User: A leucine on one helix of my target, a bacterial ABM domain-containing protein, is modelled against two helices of an 83-residue minibinder.

Target: MSIEVMIKRKIMQGPQARSLVPLILQLRALATYQPGYISGRTLYNVENPEDCLVVSEWQSLEHWYSWMKSDKRAEIQSKVDELTGEQTVYSIYAPIVEKG

Starting binder: NEEEEEREVDKMIRELKDFMLYVQDSPPSAEEIEQKLKILEKAKKEAEEFFEKNPSDEVKQLLEIAEQVKEGLKKQKERLASQ

Folding the sequences together gives this model.
């Protein structure tokens, strides 16, 4: 059953964005390569544009957790959180109508 | 001068980053991914030519990331083609 993973990050403007965005691009590129990755979209909150949301789709929760726990992801993500001064927030959703 | 060179480097960096964000957004069809790959390769070539005339560790890092983006798009296209 496919799932949706919401990834909430602060992407500030200015000099820190210059260092931050390449790391985020690298994370996205590695995620795209992972087994079970389906798609991703990057959105910003129109009322607070530094508040960015990635909506990603994965074939299963197991695929997402395999990526989430990988050493390479953790290494890059820790640099992201250090630059933003915040932890990235993850929320995982499944379709309600798939109760069969 | 130094300010003009820095502005040109900043512009190249911003444009390449924005472009890579655009090409990574999905779900596109395999045909759309192929179009995105062609555009990305053209953008990489332009950035490589800029880098030759204006060497920068930052642009070099972005070119390396762009290659990773290309590999990811190819993998996604393969997955879509096998469905």
């Amino acid at each position: 059953m496919s799932i949706e993973v919401m990834i909430k990050r602060k992407i500030m403007q200015g000099p820190q964005a210059r260092s931050l965005v390449p790391l985020i691009l690298q994370l996205r590129a590695l995620a795209t390569y992972q087994p079970g990755y389906i798609s991703g979209r990057t959105l910003y909150n129109v009322e607070n544009p530094e508040d960015c949301l990635v909506v990603s789709e994965w074939q299963s929760l197991e695929h997402w957790y395999s990526w989430m726990k990988s050493d390479k992801r953790a290494e890059i993500q820790s640099k992201v959180d250090e630059l933003t001064g915040e932890q990235t927030v993850y929320s995982i959703y499944a379709p309600i109508v798939e109760k069969g | 001068n130094e300010e003009e060179e820095e502005r040109e480097v900043d512009k190249m960096i911003r444009e390449l980053k924005d472009f890579m964000l655009y090409v990574q957004d999905s779900p596109p069809s395999a045909e759309e991914i192929e179009q995105k790959l062609k555009i990305l390769e053209k953008a990489k070539k332009e950035a490589e030519e800029f880098f030759e005339k204006n060497p920068s560790d930052e642009v070099k890092q972005l070119l390396e990331i762009a290659e990773q983006v290309k590999e990811g798009l190819k993998k996604q296209k393969e997955r879509l083609a096998s469905q």

Advisor: That is target L25, which meets binder K17, M20 and L21 on helix 1 and I65 on helix 3. The binder loop after helix 1 follows a target strand. All structures and binding effects here are computed, not measured.

User: Binder loop residue S26 contacts target S39 and G40, and E58 on helix 3 pairs with target R18. What's the verdict on S26->D + E58->R?

Advisor: Unfavourable, with weaker predicted binding. The binder shifts, D26 leaves the strand, and R58 may repel target R18. Either mutation could be responsible. The start remains the parent sequence, which only an improved variant replaces.

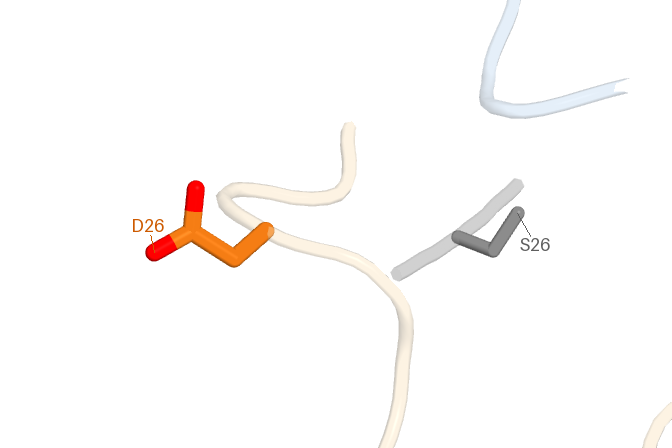
S26->D, old side chain gray and new orange, with no target residue (blue elsewhere) near enough to draw. The close-ups each come from a single predicted structure, whose polar contacts are dashed; some don't hold up in repeat predictions, and the text doesn't count them.

User: Binder V69 on helix 3 grazes target A29. Can I order S26->N + V69->Q without worrying about losing binding?

Advisor: Yes, predicted binding improves greatly, making this the parent sequence. N26 keeps the backbone hydrogen bond to target G40, while Q69 rests against target A29 and binder Q68 reaches target L30. Fuller helix packing may help, though neither mutation is tested alone.

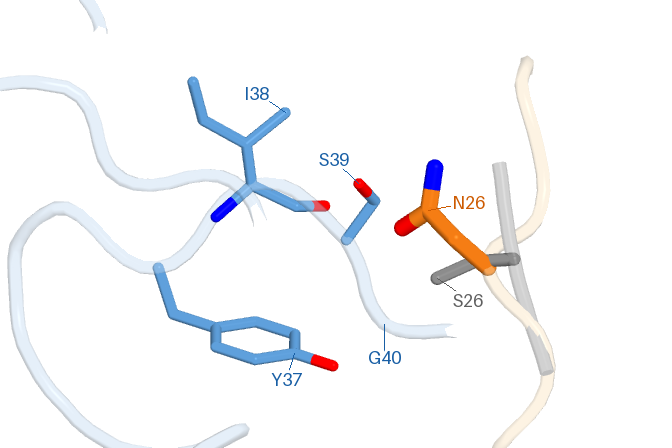
S26->N beside target Y37, I38, S39 and G40.

User: On helix 3, binder L62 touches target P22, and I65 touches target P22, L25 and Q26. Tell me whether L62->I + I65->L binds better or worse than the parent sequence.

Advisor: Much worse, by prediction, with no reliable placement of the binder. Both swaps preserve hydrophobicity, so side-chain shape probably matters.

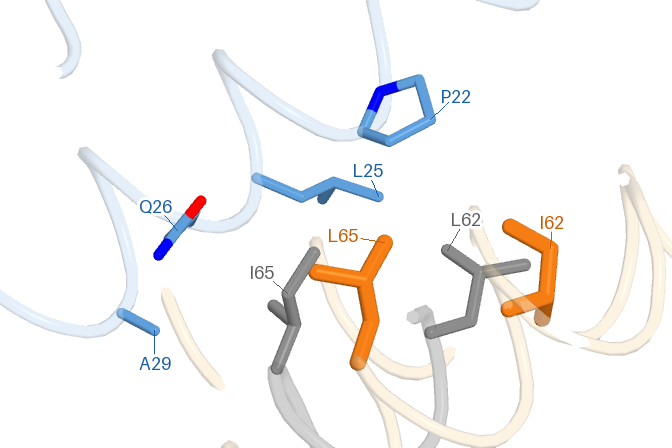
L62->I + I65->L with target P22, L25, Q26 and A29.

User: What's the verdict on E58->S, replacing the glutamate that lies against target R18 in a salt bridge?

Advisor: Very unfavourable, with far weaker computed binding. S58 makes no lasting contact, the binder shifts, and its D10 also loses target R18. Serine may be too short to hold that arginine.

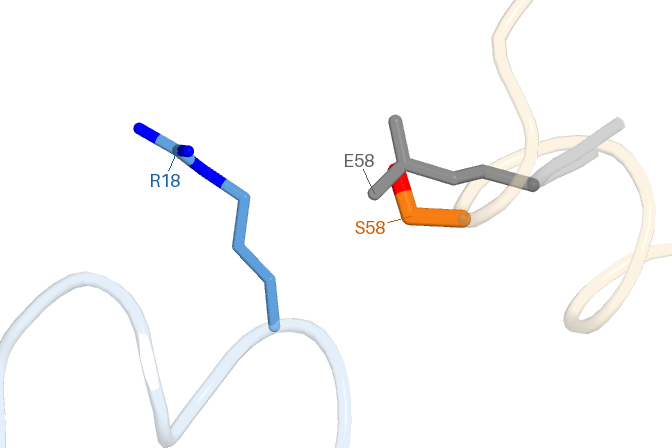
E58->S near target R18.

User: Binder L62 meets target P22, and R79 on helix 3 hydrogen-bonds to the backbone of target T32, Y33 and Q34. Can I safely order L62->M + R79->M?

Advisor: No, expect a steep drop in binding. No convincing complex emerges. Methionine cannot donate arginine's side-chain hydrogen bonds, a plausible cost, although L62->M may contribute.

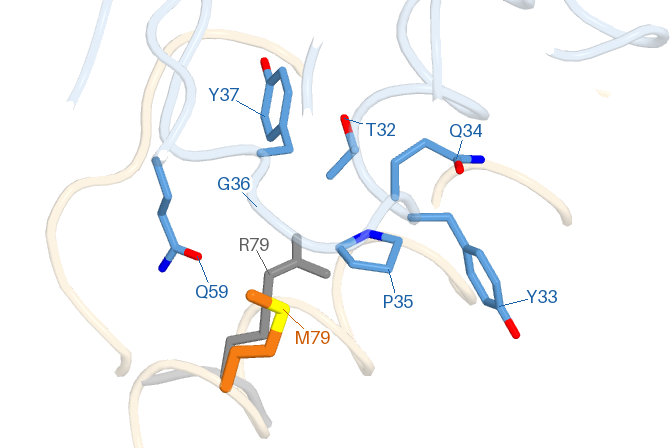
R79->M overlaid on the earlier pose, near target T32 through Y37.

User: Binder M20 leans on target L25. Is M20->I better or worse than the parent sequence?

Advisor: Better in the prediction, so it is carried forward. I20 still touches target L25, and binder Q69 gains a hydrogen bond to target T32. The less flexible isoleucine may steady the packing.

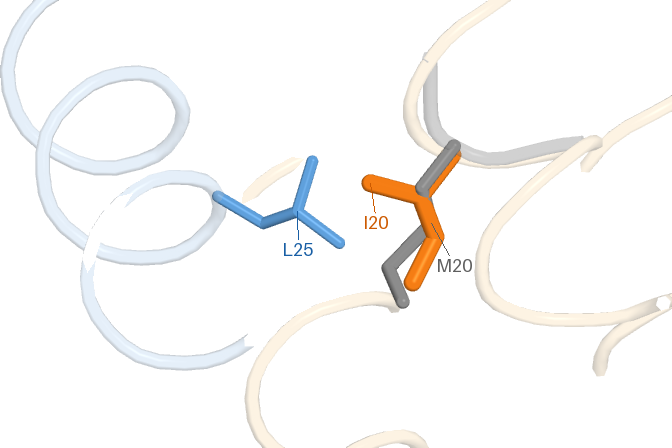
M20->I against target L25.

User: Binder loop residue D25 contacts target R41 and the T42 backbone, while I65 covers target P22, L25 and Q26. What's the verdict on D25->M + I65->M?

Advisor: Strongly unfavourable: modelled binding is much weaker, and the binder's position becomes uncertain. Losing either the loop's carboxylate or isoleucine's branched shape could explain it.

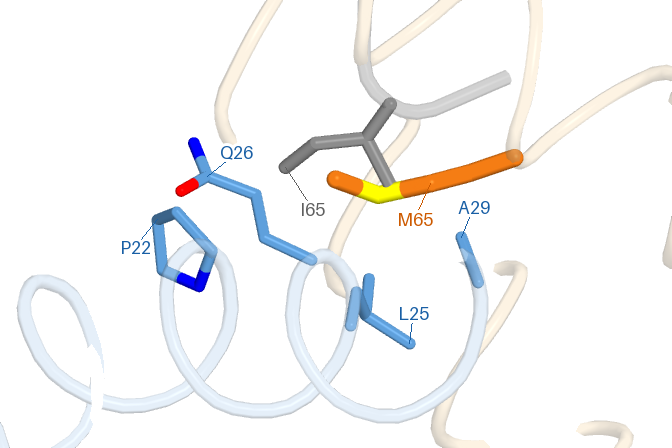
I65->M with target P22, L25, Q26 and A29.

User: Binder K17 lies across target P22 and L25, and loop residue P28 has no stable partner. Can I order K17->T + P28->R without losing binding?

Advisor: Yes, binding is expected to improve, and this becomes the parent sequence. T17 retains target L25. Binder R28 forms a salt bridge with target E57, and binder D25 another with target R41. These charge pairs may secure the loop, but the credit cannot be divided between the mutations.

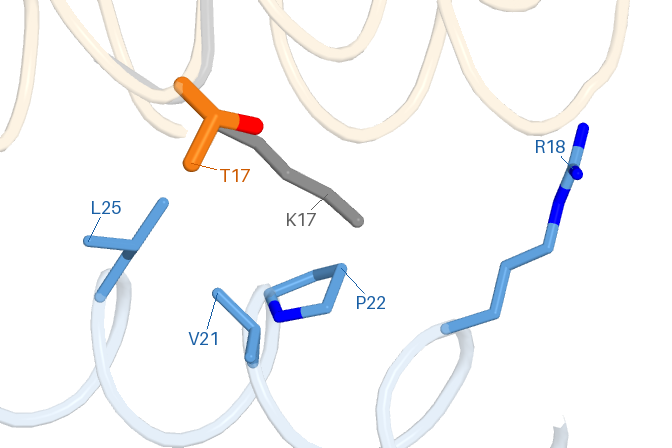
K17->T beside target R18, V21, P22 and L25.

User: Binder L62 now only brushes target P22 and L25, as helix 3's G72 does target A29, T32 and Y33. Does L62->V + G72->Y bind better or worse?

Advisor: Far worse, as modelled. V62 packs against target P22 and L25, and Y72 against target T32 and Y33, but the binder shifts and its D25 loses target R41. Tyrosine's bulk may force that movement.

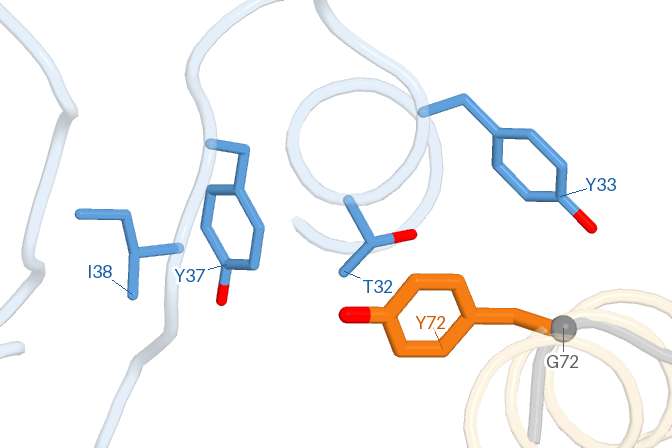
G72->Y near target T32, Y33, Y37 and I38, with the old binder overlaid on the new pose.

User: Binder Q24 on helix 1 hydrogen-bonds with target L25 and R28, while the binder's own R28 pairs with target E57. What's the verdict on Q24->E + R28->H?

Advisor: Unfavourable, with a large predicted loss. E24 gains a salt bridge to target R28 but gives up the earlier hydrogen bonds, and H28 loses target E57. The new pair apparently cannot compensate.

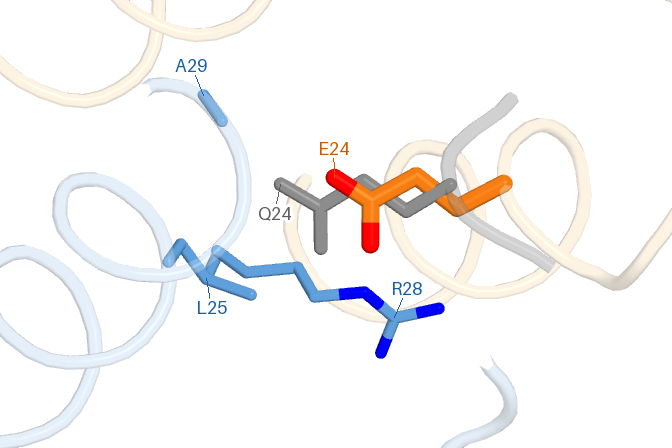
Q24->E with target L25, R28 and A29.

User: Can I safely order I65->E, replacing the isoleucine against target P22, L25 and Q26?

Advisor: No, predicted binding falls sharply, and no dependable bound arrangement remains. Burying a charge against proline and leucine is probably costly.

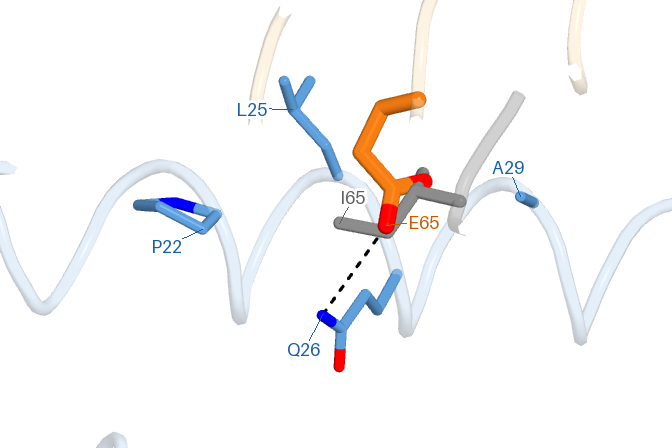
I65->E near target P22, L25, Q26 and A29.

User: With binder I65 on that same patch and D25 paired with target R41, tell me whether D25->H + I65->F is better or worse.

Advisor: Much worse in the calculation, which cannot place the binder confidently. Phenylalanine may crowd the patch, and histidine removes the negative charge facing target R41.

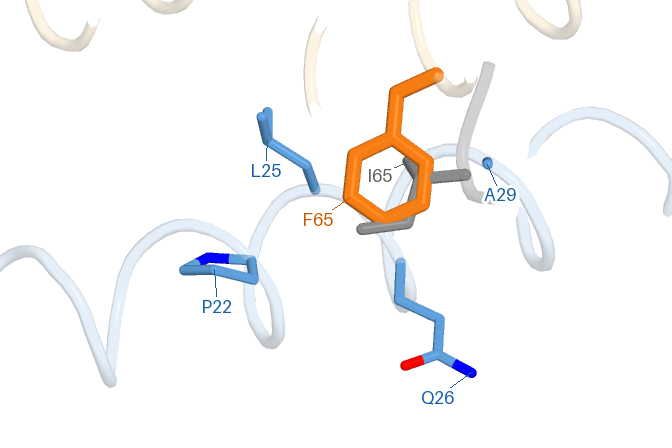
I65->F beside target P22, L25, Q26 and A29.

User: Binder E58 pairs with target R18, and L73 on helix 3 skims target T32. What's the verdict on E58->D + L73->F?

Advisor: Neutral. Predicted binding is about unchanged, so the parent sequence stays. D58 keeps the salt bridge, suggesting a shorter acid suffices, and F73 settles against target T32 without evident benefit.

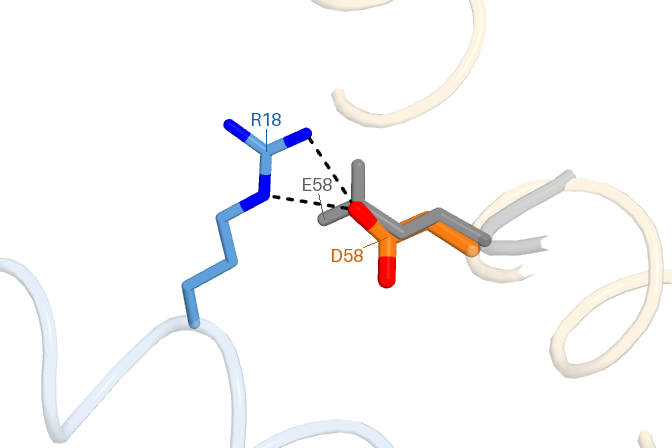
E58->D with target R18.

User: Binder F19 on helix 1 has no persistent target contact. Q76 on helix 3 touches target T32 and Y37 and hydrogen-bonds to the I38 backbone. Can I order F19->I + Q76->K without worry?

Advisor: No, binding is expected to drop. K76 keeps the hydrogen bond but loses the packing, which may explain it. I19 could also affect the binder's fold.

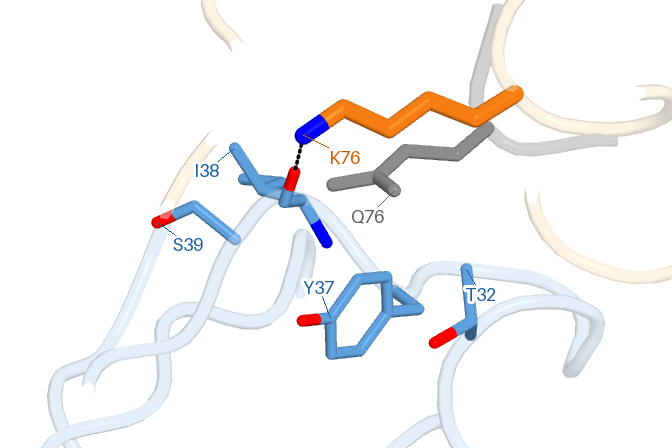
Q76->K near target T32, Y37, I38 and S39.

User: Binder G72 sits just off target A29, T32 and Y33. Is G72->L alone better or worse?

Advisor: Far worse, by prediction. L72 reaches target A29, but binder N26 and P27 lose their hydrogen bonds to target S39. Added bulk seems to disturb how the loop sits.

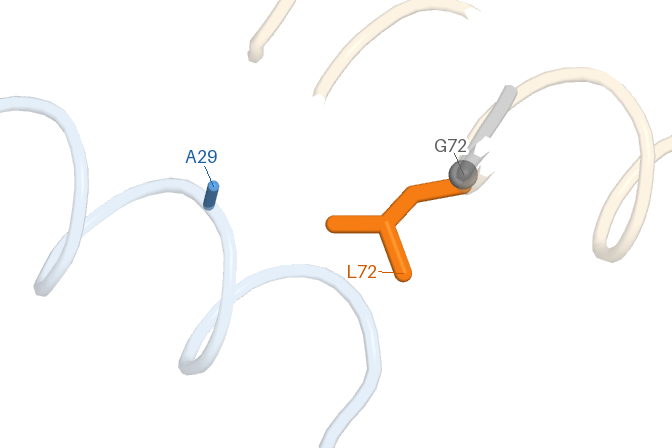
G72->L beside target A29, with the old binder overlaid on the new pose.

User: Binder Q24 bonds with target L25 and R28, and I65 rests on target P22, L25 and Q26. What's the verdict on Q24->D + I65->L?

Advisor: Very unfavourable, with far weaker computed binding. There is no trustworthy complex to interpret. Both variants containing L65 fare badly, which casts suspicion on leucine without isolating it.

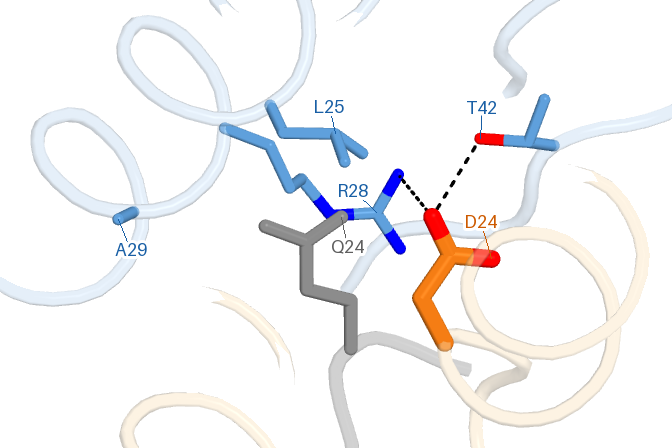
Q24->D with target L25, R28, A29 and T42.

User: Binder E71 lies against target Y33, which neighbouring G72 only grazes. Can I order E71->Q + G72->A and keep binding?

Advisor: No, a large loss is predicted. A72 contacts target T32 and Y33, Q71 nearly leaves that tyrosine, and several loop contacts disappear. Even a methyl group may be too much here, though E71->Q could share the blame.

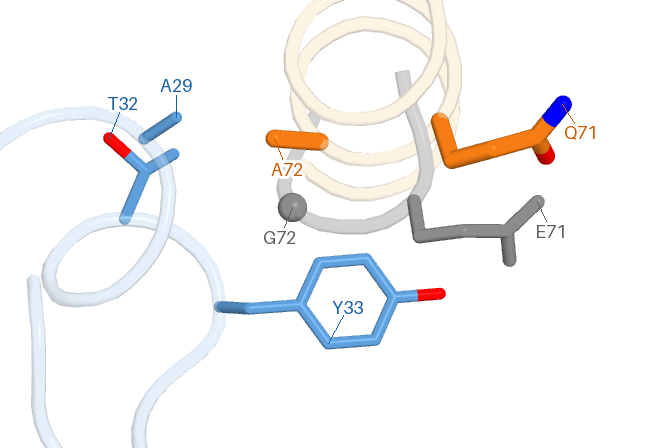
E71->Q + G72->A near target A29, T32 and Y33.

User: Binder D25 pairs with target R41, and R79 bonds to the backbone of target T32, Q34 and Y37. Does D25->E + R79->L bind better or worse?

Advisor: Much worse, as modelled. E25 finds target R28 and T42, but L79 has no lasting partner. Losing arginine's hydrogen bonds is a likely cause, consistent with the M79 variant, though neither isolates it.

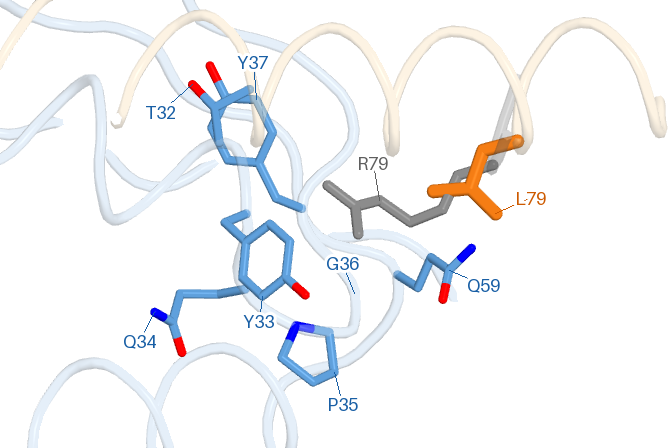
R79->L beside target T32 through Y37 and Q59.

User: Binder E58 holds target R18, and L80 on helix 3 scarcely reaches target I38. What's the verdict on E58->Q + L80->M?

Advisor: Neutral, with about equal predicted binding, so the parent sequence stands. Q58 hydrogen-bonds to and lies against target R18, while M80 stays peripheral. Keeping a polar contact with that arginine seems more important than carrying a negative charge.

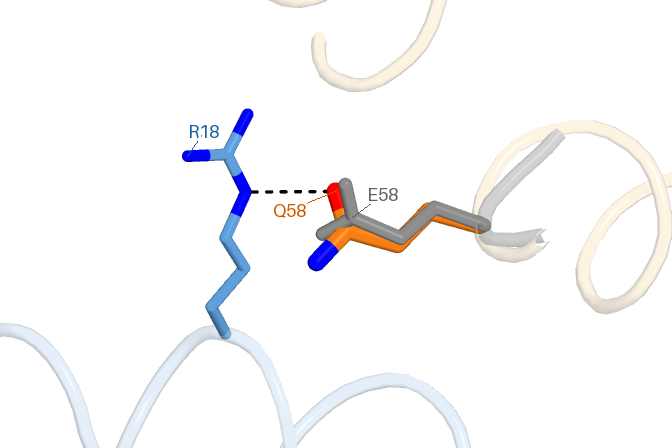
E58->Q with target R18.

User: Which design is best overall, and what does this target want?

Advisor: The best carries K17->T + M20->I + S26->N + P28->R + V69->Q, with a confidently modelled interface and far better predicted binding than the start.

Its sequence: NEEEEEREVDKMIRELTDFILYVQDNPRSAEEIEQKLKILEKAKKEAEEFFEKNPSDEVKQLLEIAEQQKEGLKKQKERLASQ

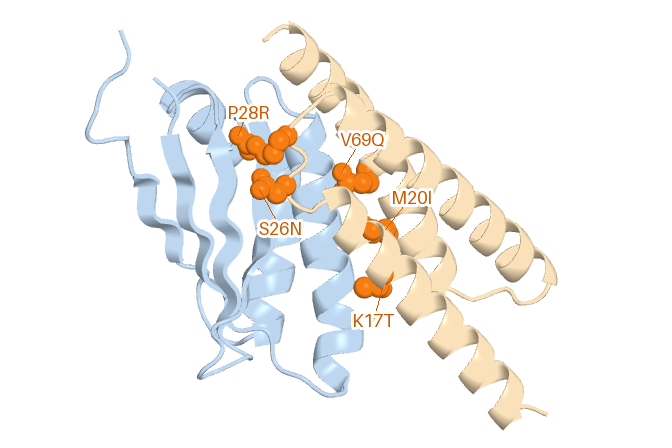
The final complex, target pale blue and binder pale orange, with mutated side chains as orange spheres.

The predictions favor compact packing around target L25 from binder T17, I20, L21 and I65. Every variant replacing I65 fares badly, although only glutamate is tested alone. Further along helix 3, they favor glutamines at 69 and 76 that both pack and hydrogen-bond, glycine at 72 where the target comes close, and arginine at 79 to reach the target backbone.

The favored polar contacts join binder Q24 to target L25 and R28, binder N26 to target S39 and G40, binder D25 to target R41, and binder R28 to target E57. Much of that evidence comes from paired mutations. Binder position 58 appears to accept glutamate, aspartate or glutamine facing target R18.

The predictions argue against serine or arginine at 58, charge at 65, bulk at 72 and hydrophobic replacements at 79. They also suggest that a new local contact is a poor trade when it loosens the loop's hold on the target strand.